Engineer: The target is the SRPBCC family protein from Nocardia brasiliensis.

Target sequence: MASVRKELVVDADPAEIWDIIRDFADGPTRMAPGFAVRSALAEPGYRVVDFADGSVLRERLVVIEENERRFVYSIVGGSVTPEHNNACMQVFPHGDGQTRFVWTHDVLPDALAEPFGAAMDNGLAVFGRSISTSTL

Starting nanobody, numbered sequentially along the chain: QVQLQESGGGLVQAGGSLRLSCKASGIISSIYRMTWYRQAPGKERELVALIYSDGGIFTVDSVKGRFTISRDNVQNTVYLEMNNLKPEDTAVYYCNAVIGRDYDDYWGQGTQVTVSS

Folding the sequences together gives this model.
Amino acid sequence: MASVRKELVVDADPAEIWDIIRDFADGPTRMAPGFAVRSALAEPGYRVVDFADGSVLRERLVVIEENERRFVYSIVGGSVTPEHNNACMQVFPHGDGQTRFVWTHDVLPDALAEPFGAAMDNGLAVFGRSISTSTL
Amino acid sequence: QVQLQESGGGLVQAGGSLRLSCKASGIISSIYRMTWYRQAPGKERELVALIYSDGGIFTVDSVKGRFTISRDNVQNTVYLEMNNLKPEDTAVYYCNAVIGRDYDDYWGQGTQVTVSS
Repeated sequence: MASVRKELVVDADPAEIWDIIRDFADGPTRMAPGFAVRSALAEPGYRVVDFADGSVLRERLVVIEENERRFVYSIVGGSVTPEHNNACMQVFPHGDGQTRFVWTHDVLPDALAEPFGAAMDNGLAVFGRSISTSTL
Repeated sequence: QVQLQESGGGLVQAGGSLRLSCKASGIISSIYRMTWYRQAPGKERELVALIYSDGGIFTVDSVKGRFTISRDNVQNTVYLEMNNLKPEDTAVYYCNAVIGRDYDDYWGQGTQVTVSS
């Protein structure tokens, strides 16, 4: 089992970031427009997310913890079908007017860690730019 | 079980036009999405345009306004109309289909597009 962890500090209130992250249907395209090109509900408890590189992921909702601002999901199919995946996005305050965003993936097989980490880096770059250019 | 066949590639002068076709055949369940990709020598394959079963379309910025994706649901064929071609559009163009509940990918063998200056 390999684990990948990425963090980003953004100039937005935690509640604003959490409002994006907690939106299971539209969160990916709101979070990283242009990196995620389509996100929609499929069967109950599942979403399908399409990315600009052409990959498509089917993701199961595991839990939304409102008080902890913790969002847990799992990749279950699409362009990649991990043997195991648990993904967590969590939002923390970071001083005045900023948010610390933490994103983890736990994966099997271990070989998925490197390409997942690279994709997460690309997504976070878009996320950071999207927040910086937003007029709210 | 699914086969994709591209056609319509070739050599064209800059500013010219081409129309690519991709026909899906075989045992075809529900098609979620069909996509055109391209790969230039020494570069990674990149998405160009895609069309969903409900008609939704996405086109990358570098070809937006010049390339148009469309499809014929009766014939399971997707088209890429390429106008105002530039030398930088030179690549092998690949058709891709995402099919079924497992979102499995199927790929064509590609068709060469060469744009001379």

Analyst: Everything said here about structure and binding is an in silico prediction, resting on a model's score for the interface and not on measurement.

Engineer: The starting sequence is the first parent. Take Tyr52→Ser in CDR2 with Asp102→Met and Tyr103→His in CDR3. What do the old residues do?

Analyst: Tyr52 lies against target Arg38 and Asp50 and hydrogen-bonds to Asp50. Tyr103 covers target Val48, Val56 and Arg58, while Asp102 only grazes target Gly78. With all three substitutions, the design scores far below the parent, which is kept. The model finds no placement it trusts, so the new contacts can't be read. One likely factor is that Ser is much smaller than Tyr and offers no aromatic surface, but the three changes can't be separated.

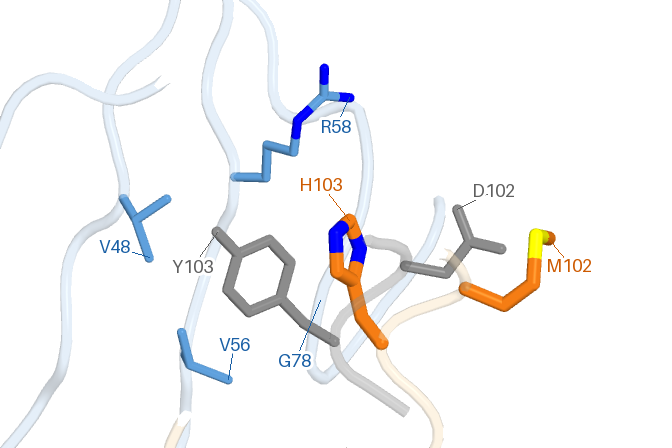
Tyr103→His and Asp102→Met laid onto the earlier design's pose near target Val48, Val56, Arg58 and Gly78, with old side chains gray, new ones orange and target residues blue. Throughout, dashed lines are the polar contacts of just the one model drawn; a bond that most other predictions lack is treated as absent in the text.

Engineer: From the same parent, consider Tyr32→Gln in CDR1, Phe58→Leu in CDR2 and Tyr103→Asp in CDR3. Tyr32 touches target Val48 and Asp50, with a hydrogen bond to Asp50. Phe58 rests on target Val37, and Tyr103 has the contacts you just described.

Analyst: Predicted affinity is much lower, and the parent stays. Again there is no reliable pose to show what the new side chains do. Asp103 would bring a negative charge to a spot lined by two valines, which may be part of the problem. Gln32 and Leu58 changed at the same time, so the blame is shared.

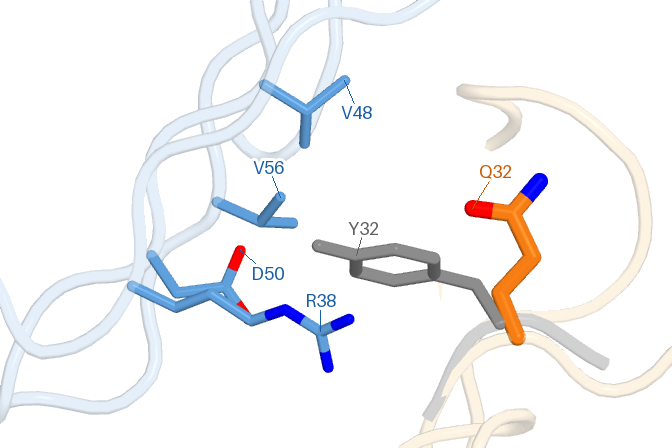
Tyr32→Gln laid onto the earlier design's pose, with target Arg38, Val48, Asp50 and Val56.

Engineer: Next, Tyr52→Glu and Phe58→Met in CDR2, plus Arg101→Trp in CDR3. Tyr52 sits on target Arg38 and Asp50 and hydrogen-bonds to Asp50, and Phe58 meets target Val37. What about Arg101?

Analyst: It makes only slight contact with target Arg58. This design is expected to be a much weaker binder, so the parent is unchanged. The model can't place it with confidence. Both CDR2 substitutions remove an aromatic ring from the surface facing the target, and that loss is a plausible reason, though Trp101 may also contribute.

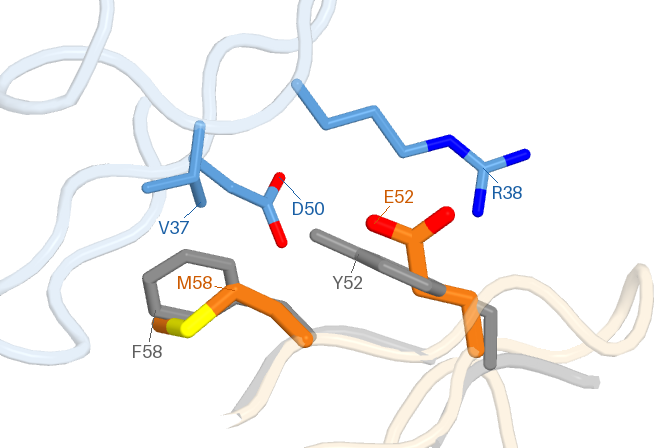
Tyr52→Glu and Phe58→Met laid onto the earlier design's pose, beside target Val37, Arg38 and Asp50.

Engineer: Now three CDR3 substitutions on that parent: Val98→Trp, Arg101→Glu and Tyr103→Glu. Val98 touches target Val56, Arg101 skims target Arg58, and Tyr103 spans Val48, Val56 and Arg58 of the target.

Analyst: Together they are predicted to be strongly harmful, and the parent carries on. No dependable arrangement emerges, so any new contacts are unknown. Glu103 would set a charged group against target valines where an aromatic ring had been, a likely handicap. Trp98 is also far bulkier than Val, and the result doesn't say which change matters most.

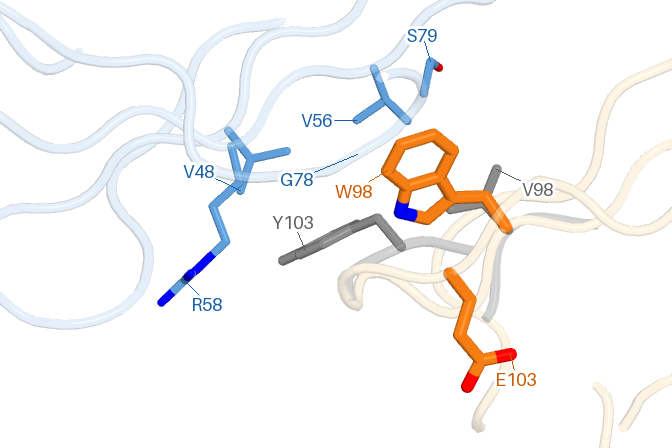
Tyr103→Glu and Val98→Trp laid onto the earlier design's pose, with target Val48, Val56, Arg58, Gly78 and Ser79.

Engineer: Still on the starting parent, try Tyr52→Phe in CDR2 and Asp105→Phe in CDR3. Tyr52 has its contacts with target Arg38 and Asp50, including the hydrogen bond. Does Asp105 touch anything?

Analyst: Nothing steadily. The pair is expected to enhance affinity by a large margin, and this design becomes the new parent. Phe52 still lies on target Arg38 and Asp50 but gives up the hydrogen bond. Phe105 now reaches target Val56, while Val98 loses its contact there, and Phe58 adds target Ala52. A nonpolar ring in place of a charge probably suits Val56 better, but the two substitutions were not tested apart.

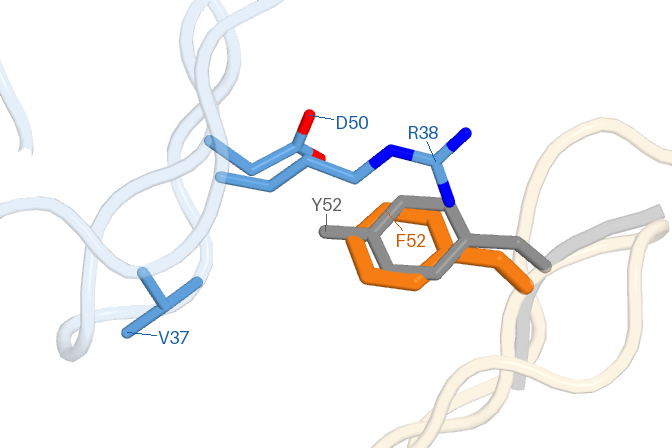
Tyr52→Phe in the modelled complex, with target Val37, Arg38 and Asp50.

Engineer: On the new parent, what if Phe52→Gln and Phe105→Ala are combined? Phe52 covers target Arg38 and Asp50, and Phe105 sits against target Val56.

Analyst: The design scores far below the parent, which remains in place. Its pose is too uncertain to list contacts. Both substitutions take away an aromatic ring, leaving a polar chain at 52 and a very small one at 105. Lost contact surface is therefore a reasonable inference, with the share of each position unknown.

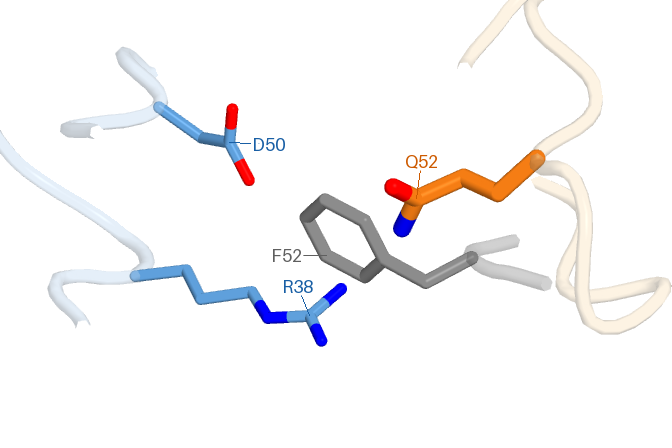
Phe52→Gln beside target Arg38 and Asp50.

Engineer: Then Asp102→Pro with Tyr103→Gly, neighbors in CDR3. In this parent, Asp102 just brushes target Gly78, and Tyr103 touches target Val48, Val56 and Gly78.

Analyst: A much weaker binder is predicted, and the parent holds. Here the model does give a pose. Pro102 takes up contact with target Val48 and Val56, while Gly103 has only a marginal touch on Gly78. Pro102 thus seems to make up only partly for the missing Tyr ring, since Gly has no side chain to cover the valines.

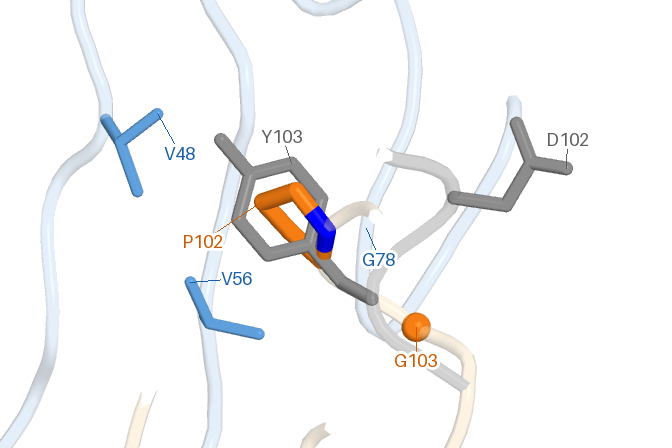
Asp102→Pro and Tyr103→Gly, with the old binder laid onto the new pose, near target Val48, Val56 and Gly78.

Engineer: Another trio for the same parent: Phe58→Tyr in CDR2, Ile99→Val and Arg101→Pro in CDR3. Phe58 lies on target Val37 and Ala52. Are the other two in contact?

Analyst: Neither has a steady target contact. This design is predicted to be a better binder, a clear gain though not among the large shifts, and it becomes the parent. Tyr58 keeps both of its target neighbors, Val99 still touches nothing, and Pro101 comes just within reach of target Arg58. Those small differences don't explain the gain, and it can't be assigned to any one of the three.

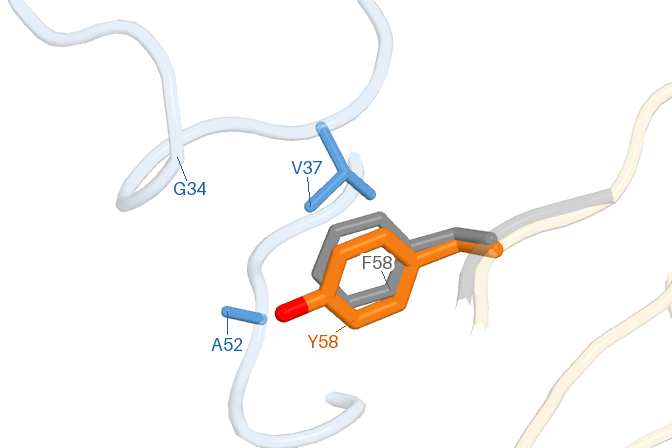
Phe58→Tyr in the modelled complex, with target Gly34, Val37 and Ala52.

Engineer: From this parent, consider Arg33→Ala in CDR1 and Pro101→Glu in CDR3. Arg33 forms a salt bridge with target Asp50, and its side chain hydrogen-bonds to the backbone of target Gly54, which it also lies against. Pro101 merely skims target Arg58.

Analyst: The two are expected to reduce affinity sharply, so the parent is retained. No trustworthy pose comes with the design. Ala is small and uncharged, so it can't replace Arg's salt bridge, which likely accounts for much of the drop. Glu101 is a second change, however, and its effect isn't isolated.

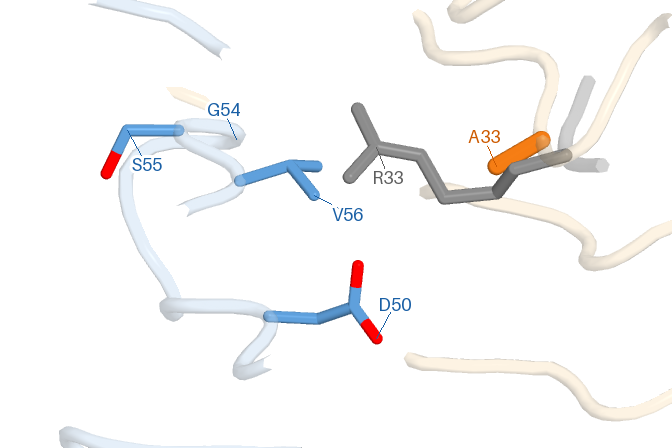
Arg33→Ala near target Asp50, Gly54, Ser55 and Val56.

Engineer: How about two CDR2 substitutions, Phe52→Lys and Asp54→Gln? Phe52 contacts target Arg38 and Asp50, and Asp54 makes a salt bridge with target Arg38.

Analyst: Predicted affinity is far lower, and the parent stays put. The model leaves the binding arrangement unresolved. Gln is neutral, so the salt bridge to Arg38 can't be kept, and Lys52 would add a positive charge close to that same Arg. A poorer charge match is the likely theme, without a way to weigh the two.

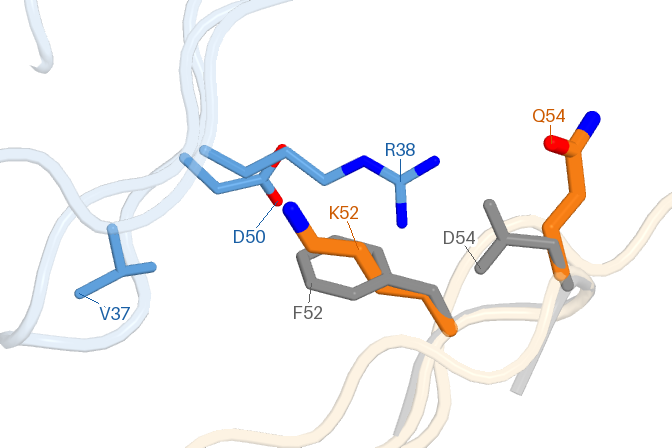
Phe52→Lys and Asp54→Gln laid onto the earlier design's pose, with target Val37, Arg38 and Asp50.

Engineer: Let me return to CDR1 with Arg33→Glu, joined by Asp102→Asn and Phe105→Tyr in CDR3. Arg33 has its salt bridge to target Asp50 and its contacts with Gly54. Asp102 grazes target Gly78, and Phe105 touches target Val56.

Analyst: As a set, they are predicted to be very harmful, and the parent is kept. There is no pose firm enough to interpret. Glu33 would face target Asp50 with a matching negative charge, so repulsion is a sensible explanation. Whether Tyr105 or Asn102 does any harm alone remains open.

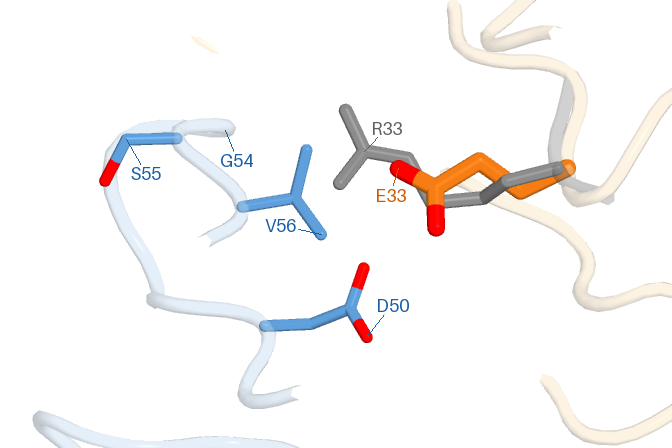
Arg33→Glu laid onto the earlier design's pose, near target Asp50, Gly54, Ser55 and Val56.

Engineer: What follows from Tyr58→Asn in CDR2 and Tyr103→Trp in CDR3? Tyr58 lies on target Val37 and Ala52, and Tyr103 covers target Val48, Val56 and Arg58.

Analyst: The design falls well below the parent in the predictions, and nothing is carried forward. Trp103 retains all three of Tyr's neighbors and adds target Gly78, so extra contact there doesn't rescue the design. Asn58 keeps Val37 but loses Ala52. Asn is smaller, polar and not aromatic, which may suit that nonpolar spot poorly, but a cost from Trp103 can't be excluded.

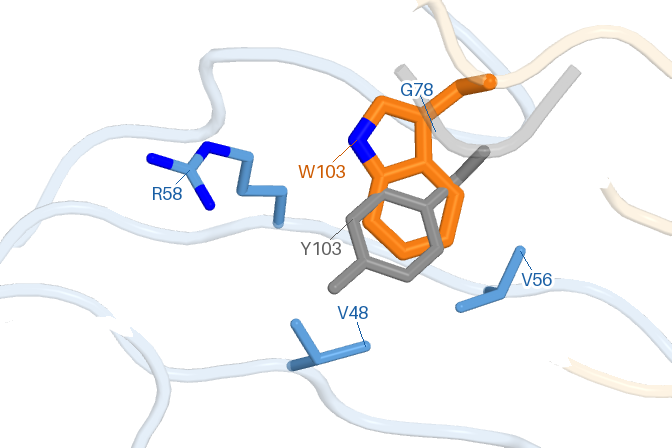
Tyr103→Trp in the modelled complex, with target Val48, Val56, Arg58 and Gly78.

Engineer: Position 58 again, now Tyr58→Arg, together with Phe105→Asp. The parent's Tyr58 touches target Val37 and Ala52, and its Phe105 touches target Val56.

Analyst: This design is expected to be a weaker binder, a clear drop but a smaller one than most of those before it. The parent remains. Arg58 holds on to target Val37 and loses Ala52, while Asp105 has no steady contact. Val98 picks up target Val56 as Tyr103 lets go of it, and the backbones of Asp102 and target Gly78 form a hydrogen bond. Charged groups have replaced rings beside nonpolar target residues, a probable reason for the decline.

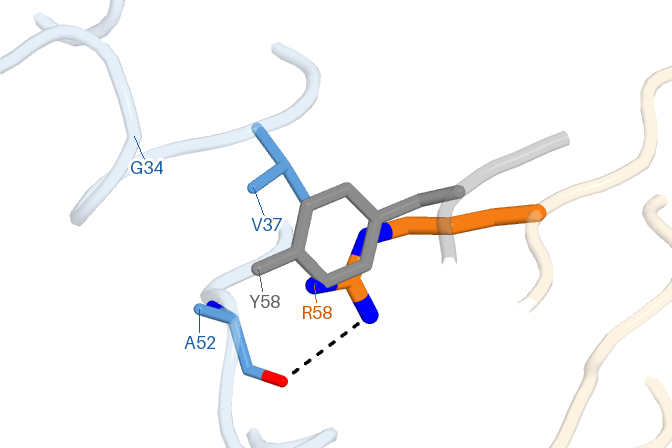
Tyr58→Arg in the modelled complex, with target Gly34, Val37 and Ala52.

Engineer: Suppose the parent takes glycine twice, Asp54→Gly in CDR2 and Phe105→Gly in CDR3. That involves the salt bridge to target Arg38 and the contact with target Val56.

Analyst: The predictions put it below the parent, again by a clear but not extreme amount, so the parent continues. Neither glycine keeps a steady target contact. Elsewhere, Tyr32 loses target Val48, Tyr58 loses Ala52, and framework Leu47 moves from target Asp53 to Ala52, while Tyr103 gains Gly78. With no side chain, glycine can supply neither the charge at 54 nor the ring at 105, and either loss could matter.

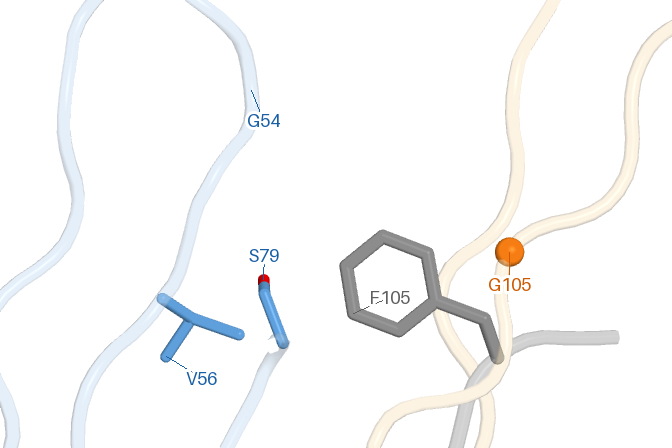
Phe105→Gly in the modelled complex, with target Gly54, Val56 and Ser79.

Engineer: Next come Tyr32→Val and Arg33→Trp in CDR1, with Phe52→Tyr in CDR2. Tyr32 touches target Val48 and Asp50 and hydrogen-bonds to Asp50. Arg33 has its salt bridge to that same Asp and its Gly54 contacts, and Phe52 lies on target Arg38 and Asp50.

Analyst: A steep loss of affinity is predicted, and the parent stands. The model offers no settled pose. Neither Val32 nor Trp33 carries a positive charge to pair with target Asp50, so that acidic residue is probably left poorly matched. The role of Tyr52 can't be judged in this company.

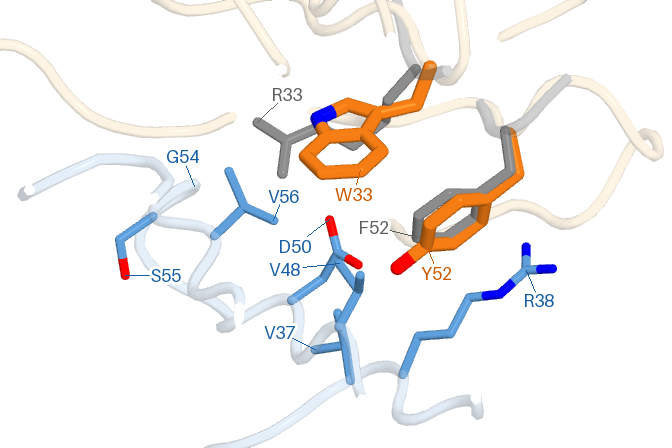
Arg33→Trp and Phe52→Tyr laid onto the earlier design's pose, with target Val37, Arg38, Val48, Asp50, Gly54, Ser55 and Val56.

Engineer: And Phe52→Tyr with Asp102→Leu and Tyr103→His? Phe52 sits on target Arg38 and Asp50, Asp102 brushes Gly78, and Tyr103 covers Val48, Val56 and Arg58.

Analyst: The design scores far below the parent, which is unchanged. Tyr52 keeps its neighbors and gains a hydrogen bond to target Asp50. Pro101's backbone hydrogen-bonds to target Arg58, and Phe105 adds Gly78 and Ser79. Against that, His103 keeps only Val48, Tyr58 loses both Val37 and Ala52, and Leu102 has just a light touch on Arg58 and Gly78. The lost nonpolar contacts probably outweigh the added polar ones.

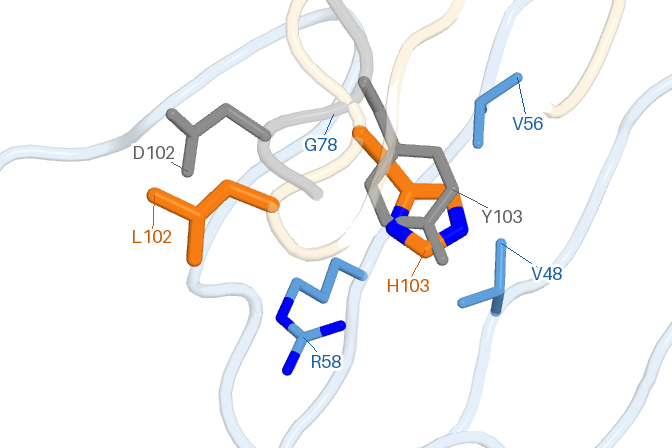
Tyr103→His and Asp102→Leu in the modelled complex, with target Val48, Val56, Arg58 and Gly78.

Engineer: Which design is best overall, then?

Analyst: The one with Phe58→Tyr, Ile99→Val and Arg101→Pro added to Tyr52→Phe and Asp105→Phe. It is predicted to be a far stronger binder than the starting nanobody, and its modelled pose is confident.

Best design: QVQLQESGGGLVQAGGSLRLSCKASGIISSIYRMTWYRQAPGKERELVALIFSDGGIYTVDSVKGRFTISRDNVQNTVYLEMNNLKPEDTAVYYCNAVVGPDYDFYWGQGTQVTVSS

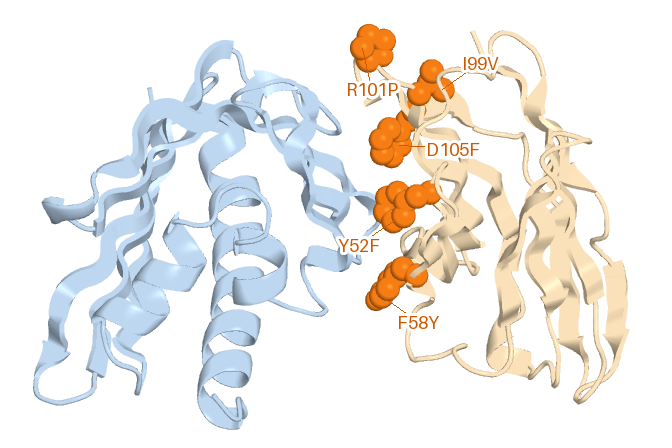
The whole final complex, with the target pale blue, the binder pale orange and the side chains that differ from the start shown as orange spheres.

Engineer: What does this target want from a binder?

Analyst: The predictions favor a mix of matched charges and aromatic rings. In CDR1, keep Arg33 for target Asp50 and Gly54: Ala, Glu and Trp all came with large predicted losses. Keep Tyr32 beside it, since designs with Gln or Val there also fell. In CDR2, an acidic residue at 54 suits target Arg38, and neither Gln nor Gly can form that salt bridge.

Aromatic side chains are favored at 52, over target Arg38 and Asp50, and at 58, near Val37 and Ala52. Small, polar or charged replacements at 52 all appeared in weaker predicted designs, as did Leu, Met, Asn and Arg at 58. The choice between Phe and Tyr is unsettled at both positions.

In CDR3, Tyr103 is the safest choice against target Val48, Val56 and Arg58. His, Asp, Glu, Gly and even the larger Trp all came with large predicted drops. Phe105 adds contact with Val56, and designs that replaced it with Ala, Gly, Asp or Tyr scored lower. Position 102 makes little contact, and no substitution tried there came with a gain.

So avoid putting charge against the valines, reversing the charge at 33, or trimming the aromatic rings. Nearly all of this comes from substitutions made together, so each position's own contribution remains an inference.